# Substitutions in an antibody Fv against an HD-GYP domain-containing protein from Bacillaceae

Target: MYFTIYCFTLFSNIENNGILDCVLYHHERFDGRGYPNQLKGNDIPLSARIIAIVDSYDAMTSKRLYRNEFTKEEALNEIKKHKGTQFDPEIAEVFINIIGEELTFH

Starting Fv, numbered sequentially along each chain: VH: EVQLVQSGAEVKKPGSSVKVSCKASGYTFTDANINWVRQAPGQGLEWMGEIAPEYDQTFYAQKFQGRVTITADKSTSTAYMELSSLRSEDTAVYYCARSGIYFIESDAMDYWGQGTTVTVSS VL: DIQMTQSPSSLSASVGDRVTITCRISENIYYGLAWYQQKPGKAPKLLIYAADDLEDGVPSRFSGSGSGTDFTLTISSLQPEDFATYYCQHISGNPLTFGQGTKLEIK

Predicted structure:
């Protein structure tokens, strides 16, 4: 769904492996309790670690059939609380800072 | 409402096996993991392993590797834990517990079964 | 494996007291810690997840704090129904482990 569009949009201008890695491994967890290969930490390709956070944020802030959408602040707090478990803690921190200020500053 | 209902108490002889069931209801079974945690008399909680039913993926504590098998039947929303080569020190209450909705939920164990007492005696 | 040390192992307190239980973890787990209450003969009950988030239906006298390697469960005004054993658990990595427990007895 939306994660596939994000993979192509964000990684289309890098090596084909970046897009493939994103699609294959975006369900891996930073703590090694994910799918399909139980990759842990930096063994998870960078593109997959990034898209896991982006896809989660989009899912939380989008209207869904089975729940109300989160506010931006609620979604960022969920990402913060899953640093080191579901998400790469360094990438999550960067994401939180960027979205929390809406845009990159000059 | 979320419920985890476990099979009844068992008395087993050393060297045999026990299989405990945990029937889940009140949520989509494949959206969460089922953990198995035991507690020997007068002792603390000991995690044995878990299953992610969506992918039939298991994780086991090293202490139980080779003796424990955790499975799930998606058609009946039921998880199973089988412990083989039973010893007296396996006498305990065995709990199943739900954890972590896949995507953005806490991995904490928010709902627990009532427990199944397994007694291993000669 | 992640090592966890819970302290104290037991304590006695009076109704109305403020009680603090600690959990120390061998590596940085960020917010990946939960607290459980277990009464005799019952399954554990989740109190706190993600270090400081209160589970629905848990009285507000319970609170969690800390991040990284040092975590605290606080009961701000102890009630008679709070006598129980309390466990911390890391919810990160493999294997999952529980602290050894803190038995809270009411004087």
């Amino acid at each position: 769904m939306y994660f596939t569009i994000y993979c192509f949009t964000l990684f289309s201008n890098i090596e084909n492996n970046g897009i493939l890695d994103c699609v294959l491994y975006h369900h891996e967890r930073f703590d090694g309790r994910g799918y399909p290969n139980q990759l842990k930490g930096n063994d998870i390709p960078l593109s997959a670690r990034i898209i896991a956070i982006v896809d989660s944020y989009d899912a939380m802030t989008s209207k869904r059939l089975y729940r109300n959408e989160f506010t931006k602040e609620e979604a960022l707090n969920e990402i913060k609380k899953h640093k080191g478990t579901q998400f790469d803690p360094e990438i999550a921190e960067v994401f939180i800072n960027i979205i929390g200020e809406e845009l990159t500053f000059h | 409402e979320v419920q985890l209902v476990q099979s009844g108490a068992e008395v087993k002889k050393p060297g045999s096996s026990v299989k405990v069931s945990c029937k889940a209801s009140g949520y989509t079974f494949t959206d969460a993991n089922i953990n198995w945690v035991r507690q020997a008399p007068g002792q603390g909680l000991e995690w044995m392993g878990e299953i992610a039913p969506e992918y039939d993926q298991t994780f086991y504590a090293q202490k139980f590797q080779g003796r424990v098998t955790i499975t799930a039947d998606k058609s009946t929303s039921t998880a199973y834990m089988e412990l083989s080569s039973l010893r007296s020190e396996d006498t305990a209450v065995y709990y199943c517990a739900r954890s972590g909705i896949y995507f953005i939920e806490s991995d904490a164990m928010d709902y627990w079964g009532q427990g199944t007492t397994v007694t291993v005696s000669s | 494996d992640i090592q966890m040390t819970q302290s104290p192992s037991s304590l006695s307190a009076s109704v109305g007291d403020r009680v603090t239980i600690t959990c120390r973890i061998s590596e940085n787990i960020y917010y990946g810690l939960a607290w459980y209450q277990q009464k005799p003969g019952k399954a554990p009950k989740l109190l706190i997840y993600a270090a400081d988030d209160l589970e629905d239906g848990v009285p507000s006298r319970f609170s969690g704090s800390g991040s990284g390697t040092d975590f605290t469960l606080t009961i701000s005004s102890l009630q008679p129904e709070d006598f129980a054993t309390y466990y911390c658990q890391h919810i990160s990595g493999n294997p999952l482990t529980f602290g050894q427990g803190t038995k809270l007895e009411i004087k």

All structures and outcomes were computed rather than measured, with each effect drawn from a comparison of predicted interfaces.

Variant 1. VH Y102F removed the hydroxyl from a CDR-H3 tyrosine that had no stable contact with the target. Predicted binding was about equal to that of the starting design, which remained the parent sequence. Phe102 lay against target Tyr66, but this aromatic contact apparently added little.

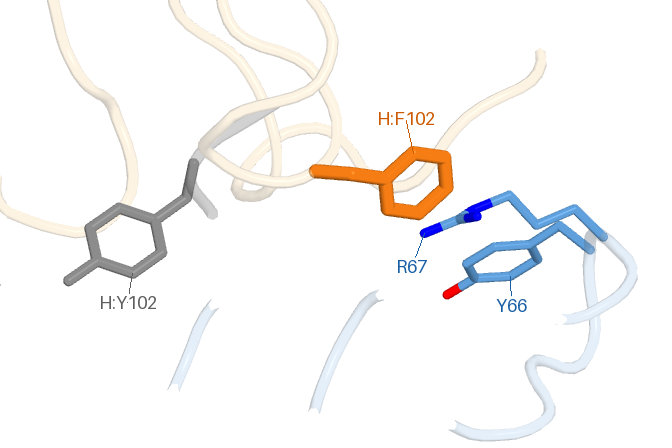
VH Y102F near target Tyr66 and Arg67, with the old binder overlaid on the new pose (old side chain gray, new orange, target residues blue). These views use one predicted model apiece and draw its polar contacts as dashes; some don't hold up in repeat predictions, and the text doesn't count them.

Variant 2. VH F103M, VL Y31Q and VL L96E were combined. VH Phe103 had rested against target Ser56 and Ala59, VL Tyr31 against target Lys80 and Lys81, and VL Leu96 against target Arg33. The set appeared to compromise predicted binding and was dropped. No reliable pose emerged. Losing two aromatic surfaces may have mattered, but the three effects could not be separated.

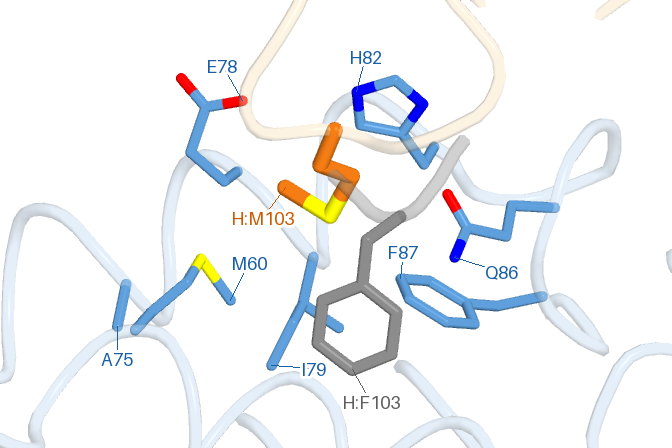
VH F103M overlaid on the earlier pose, with target residues including Met60, His82 and Phe87.

Variant 3. VH Y102S replaced the uncontacted CDR-H3 tyrosine with a small polar residue. It was neutral for predicted binding, and the parent sequence stood. Ser102 found no lasting partner, although neighboring VH Phe103 gained contacts with target Gln86 and Phe87. The ring at 102 therefore seemed dispensable.

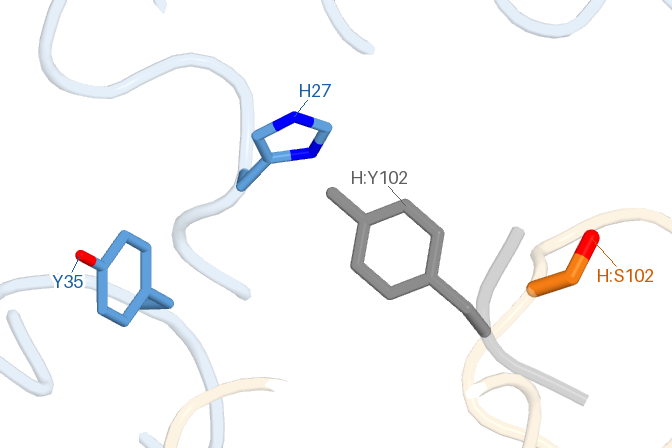
VH Y102S with target His27 and Tyr35.

Variant 4. VH Y102I came with VL D53L and VL L96M. VH Tyr102 had no steady partner, VL Asp53 in CDR-L2 formed a salt bridge with target Lys81, and VL Leu96 touched target Arg33. Predicted affinity fell, and the set was discarded. The pose was too uncertain to read. Since VH 102 had tolerated two other residues, the lost salt bridge was a plausible cause, though it was not isolated.

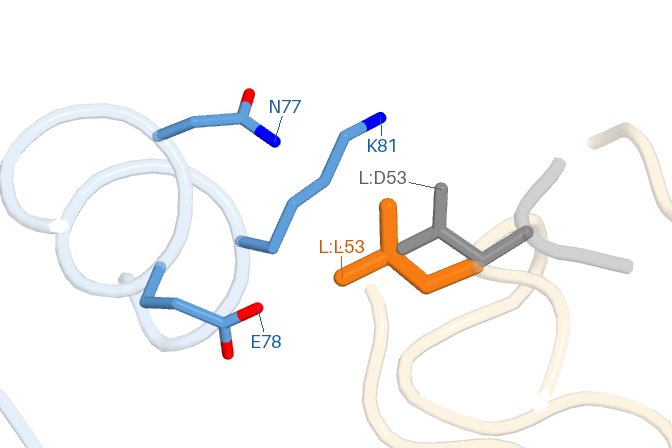
VL D53L with target Asn77, Glu78 and Lys81.

Variant 5. VL L96F enlarged the CDR-L3 leucine lying against target Arg33. The variant was predicted to bind on par with the parent sequence and was not kept. Phe96 preserved that contact, the VL Gly93 backbone gained a hydrogen bond to target Asp31, and VH Gln57 lost contact with target Tyr35. The site seemed to accommodate a ring without benefiting from it.

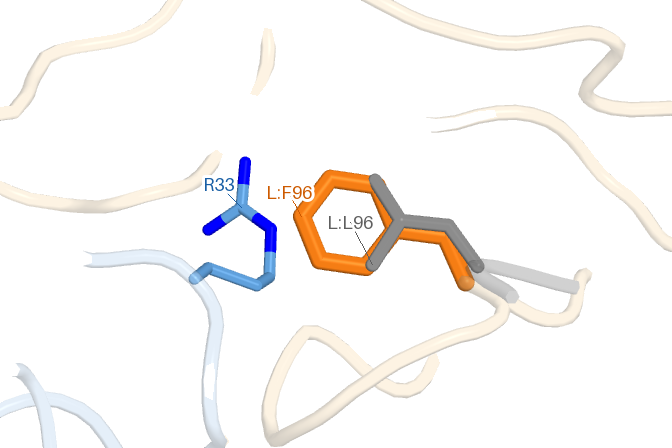
VL L96F with target Arg33.

Variant 6. VH E50Y replaced the CDR-H2 glutamate that formed a salt bridge with target Arg33. Modelled binding roughly matched that of the parent sequence, which was retained. Tyr50 hydrogen-bonded to target Gln38, VH Gln57 reached target Pro36, and the VH Ile101 backbone bonded to target Arg29. These gains may have offset losing both the salt bridge and the contacts of VH Phe59 with target Arg33 and Gln38.

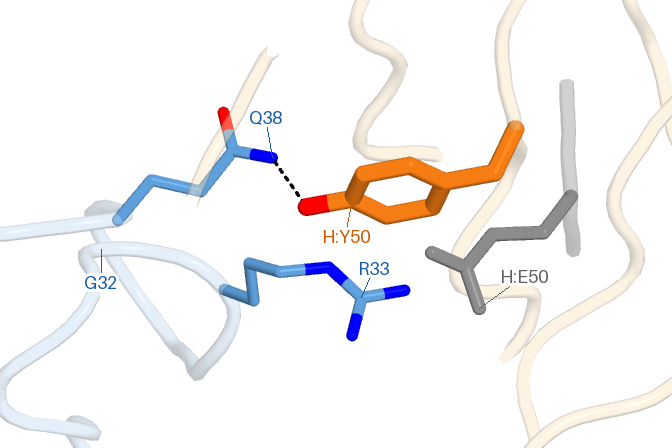
VH E50Y with target Gly32, Arg33 and Gln38.

Variant 7. VH Y55K put a lysine in place of the CDR-H2 tyrosine resting on target Tyr35. The substitution appeared neutral in the prediction and was not adopted. Lys55 also lay against Tyr35, suggesting that its long aliphatic stem could stand in for a ring.

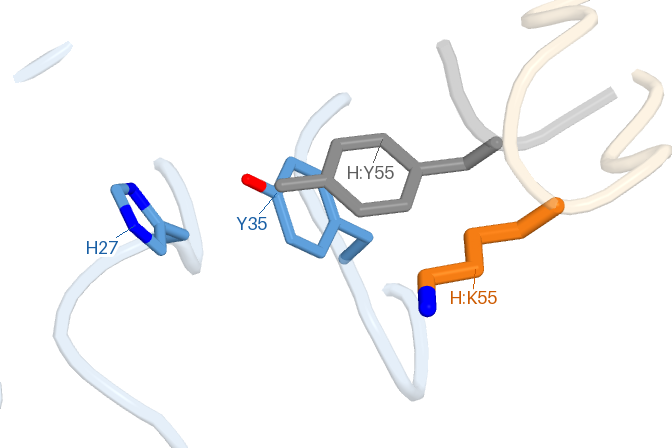
VH Y55K with target His27 and Tyr35.

Variant 8. VL S92W introduced a large indole where a CDR-L3 serine had hydrogen-bonded to the backbone of target Gly84. It was a downgrade to predicted binding and was set aside. No dependable pose was obtained. Tryptophan removed the hydroxyl and probably needed more room than this close approach to the target backbone allowed.

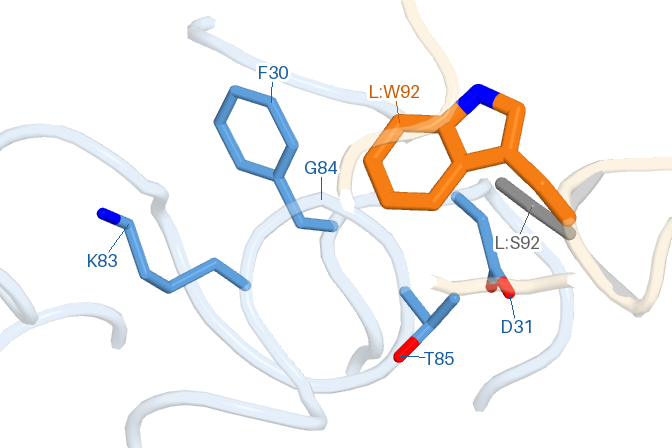
VL S92W overlaid on the earlier pose, with target residues including Asp31, Gly84 and Thr85.

Variant 9. VH E105S shortened and neutralized a CDR-H3 glutamate that only grazed target His82. Predicted affinity was essentially unaltered, so the parent sequence stayed. Ser105 made no persistent contact, and the original charge had presumably contributed little.

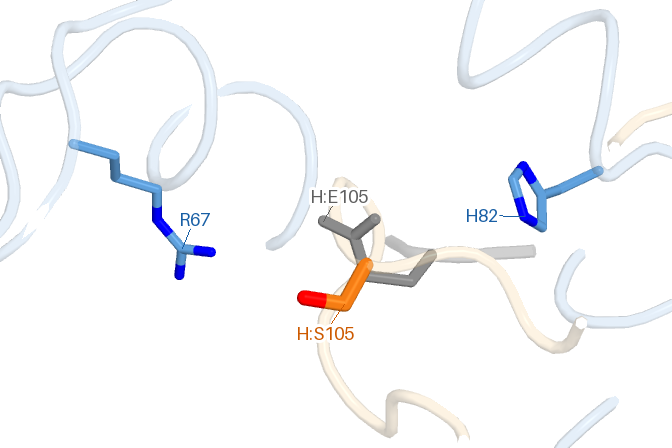
VH E105S with target Arg67 and His82.

Variant 10. VH Q57V replaced a CDR-H2 glutamine that touched target Tyr35 and Gln38 and hydrogen-bonded to the latter. Binding was predicted to be level with the parent sequence, and valine was not kept. Val57 retained only the Tyr35 contact. New hydrogen bonds from VH Tyr55 to target Tyr35 and from the VL Ala50 backbone to target Lys81 may have compensated.

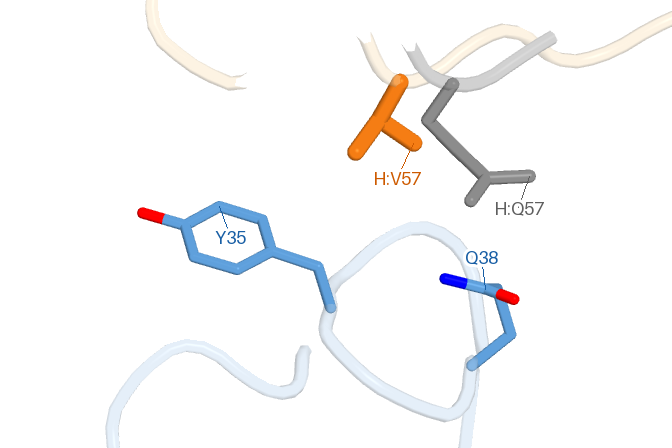
VH Q57V with target Tyr35 and Gln38.

Variant 11. VH D107F replaced a CDR-H3 aspartate that formed a salt bridge with target Arg29 while sitting near the like-charged target Asp31. Predicted binding was worse than that of the parent sequence, which stayed in place. The variant could not be positioned with confidence. Any relief of repulsion was probably outweighed by losing the salt bridge and placing a bulky nonpolar ring among charged residues.

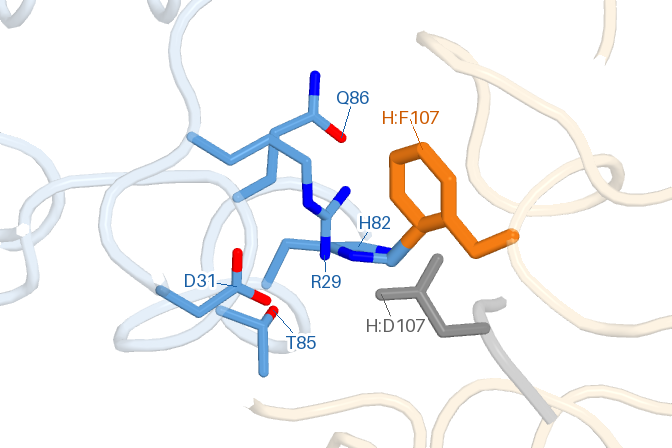
VH D107F with target residues including Arg29, Asp31 and Thr85.

Variant 12. VL I91Y changed a CDR-L3 isoleucine in marginal contact with target Asp31 and Thr85. It appeared to boost predicted binding and became the parent sequence. Tyr91 brushed target Arg29 and Arg33 as well as the original pair. A longer side chain with a polar tip may have suited this charged loop, but such light contacts did not fully explain the gain.

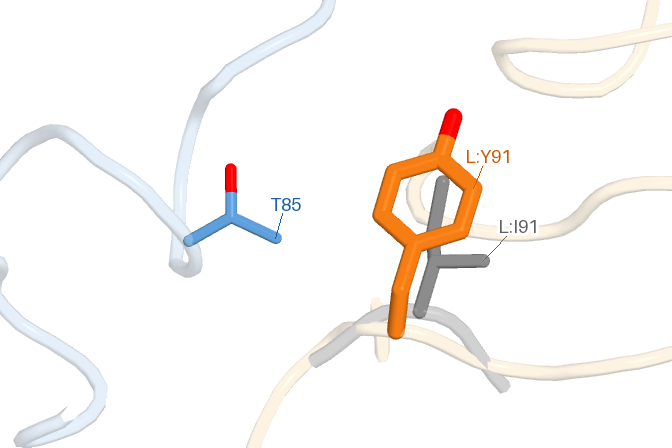
VL I91Y with target Thr85.

Variant 13. VH E50D, VH I104L and VL G32A were made together. VH Glu50 had paired with target Arg33, VH Ile104 had nestled against target Met60 and Phe70, and VL Gly32 in CDR-L1 had skimmed target Thr85. The set was an upgrade to predicted binding, and all three entered the parent sequence. Each new residue kept those partners. VH Gln57 gained a hydrogen bond to the target Arg33 backbone, while VL Leu96 lost contact with that arginine. These conservative changes may have refined the fit, but none could be credited individually.

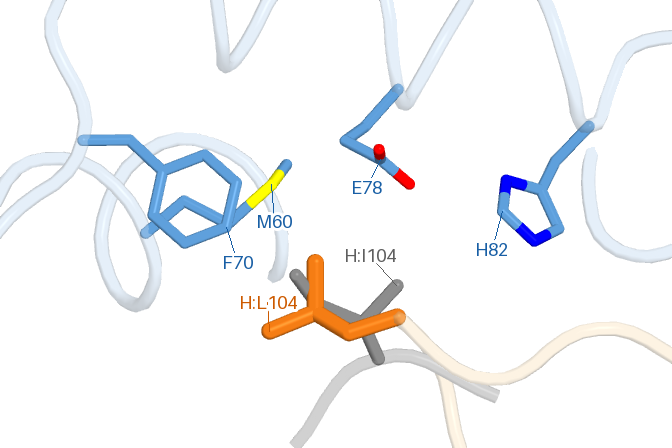
VH I104L with target Met60, Phe70, Glu78 and His82.

Variant 14. VH F103Y added a hydroxyl to the CDR-H3 ring that now touched target Ser56, Ala59 and Met60. Predicted affinity was about the same, and phenylalanine was retained. Tyr103 held no consistent contact with the target. The contacts did not explain why that loss cost so little.

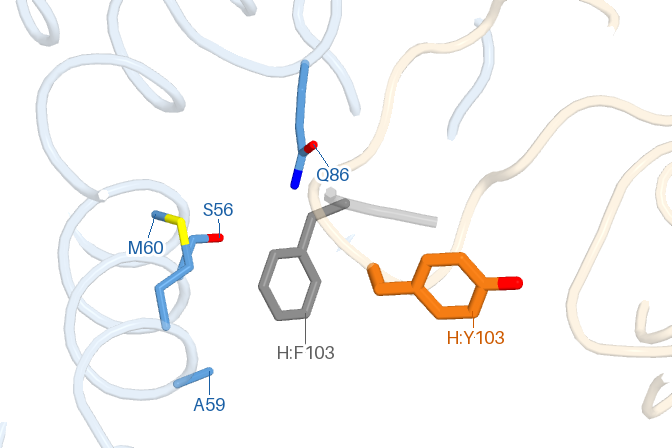
VH F103Y with target Ser56, Ala59, Met60 and Gln86.

Variant 15. VH S106N lengthened a CDR-H3 serine that had no regular target partner. The variant was predicted to bind more tightly than the parent sequence and replaced it. Asn106 only just reached target His82, but its VH neighbors changed partners. Phe103 exchanged target Ser56 for Arg67, Leu104 exchanged target Phe70 for His82, and Asp107 gained a salt bridge with target Arg33. The benefit therefore probably came from how the loop settled.

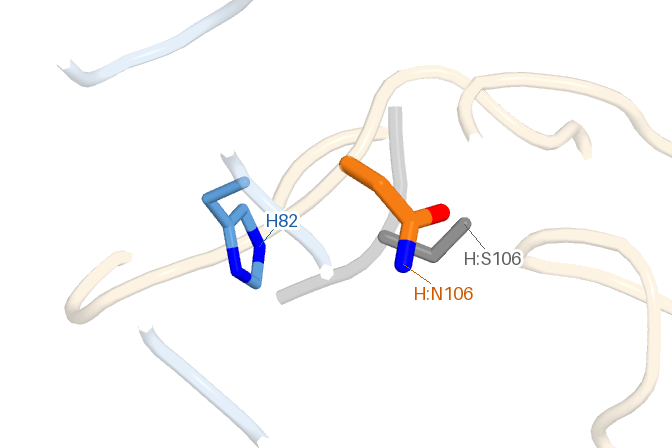
VH S106N with target His82.

Variant 16. VH L104S and VH N106D were combined with VL D52Y. VH Leu104 had sat among target Met60, Glu78, His82 and Phe87, VH Asn106 had grazed His82, and VL Asp52 in CDR-L2 had formed a salt bridge with target Lys81. Predicted binding was far worse, and the parent sequence stood. No trustworthy pose was found. Removing a well-surrounded hydrophobic side chain and breaking an ion pair were both plausible causes, but their shares were unknown.

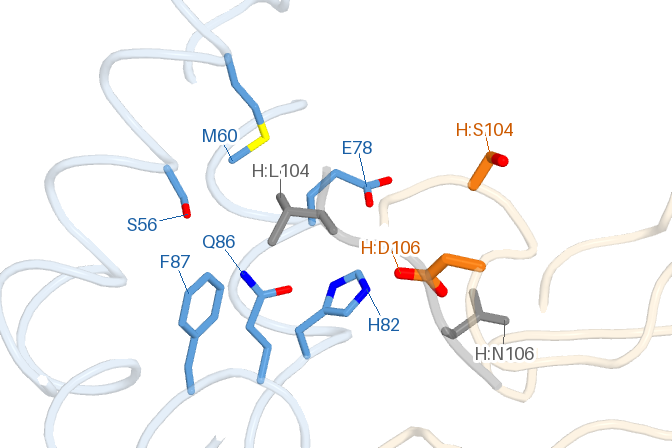
VH L104S and N106D overlaid on the earlier pose, with target residues including Met60, Glu78, His82 and Phe87.

Variant 17. VL D52F alone replaced that same aspartate paired with target Lys81. It appeared to compromise predicted binding severely and was not kept. Phe52 had no stable contact, and the VL Ala50 backbone lost its hydrogen bond to Lys81. Farther away, VH Gln57 lost its bond to the target Arg33 backbone and VH Leu104 left target His82. The salt bridge may thus have helped hold the whole Fv in position, which would also fit variant 16.

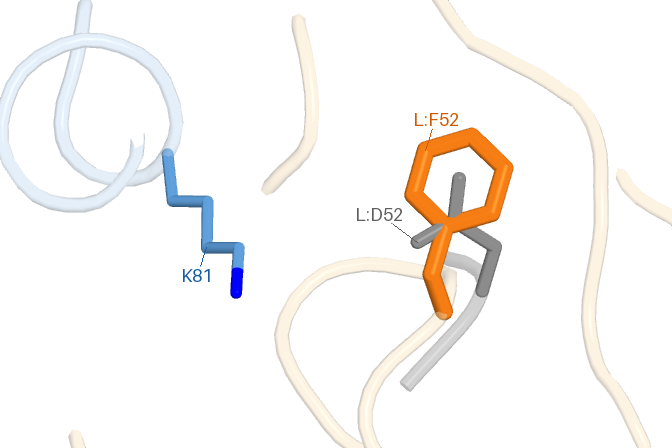
VL D52F with target Lys81.

The best design was variant 15, carrying VH E50D, I104L and S106N with VL G32A and I91Y. It was predicted to bind far better than the starting Fv, with moderate confidence in the modelled interface.

Final Fv: VH: EVQLVQSGAEVKKPGSSVKVSCKASGYTFTDANINWVRQAPGQGLEWMGDIAPEYDQTFYAQKFQGRVTITADKSTSTAYMELSSLRSEDTAVYYCARSGIYFLENDAMDYWGQGTTVTVSS VL: DIQMTQSPSSLSASVGDRVTITCRISENIYYALAWYQQKPGKAPKLLIYAADDLEDGVPSRFSGSGSGTDFTLTISSLQPEDFATYYCQHYSGNPLTFGQGTKLEIK

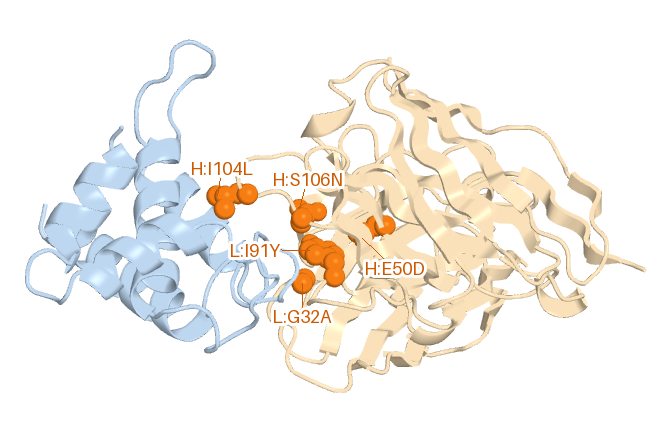
The final complex, with the target pale blue, the binder pale orange and side chains that differ from the start as orange spheres.

The predictions favored acidic partners for the target's basic residues. VL Asp52 and Asp53 both paired with target Lys81, and the evidence was clearest for Asp52. VH Asp50 and Asp107 paired with target Arg33, which VH Phe59 and VL Asn94 also contacted. Of those two acidic positions, VH 50 had tolerated tyrosine, whereas VH 107 had not tolerated phenylalanine.

Around these charges, the favored design placed hydrophobic VH Phe103 and Leu104 against the target's Met60 patch, with VL Tyr30 and Tyr31 along the target stretch from Lys80 to Gly84. The predictions also favored tyrosine at VL 91, asparagine at VH 106 and a small hydrogen-bonding residue at VL 92. VH 55, 57, 102 and 105 each accepted single substitutions with little effect. The changes to avoid were aromatic rings in place of VL Asp52 or VH Asp107 and a bulky side chain at VL 92. Removing the charge at VL 53 or the hydrophobic bulk at VH 104 also looked risky, though each was tested only in combination.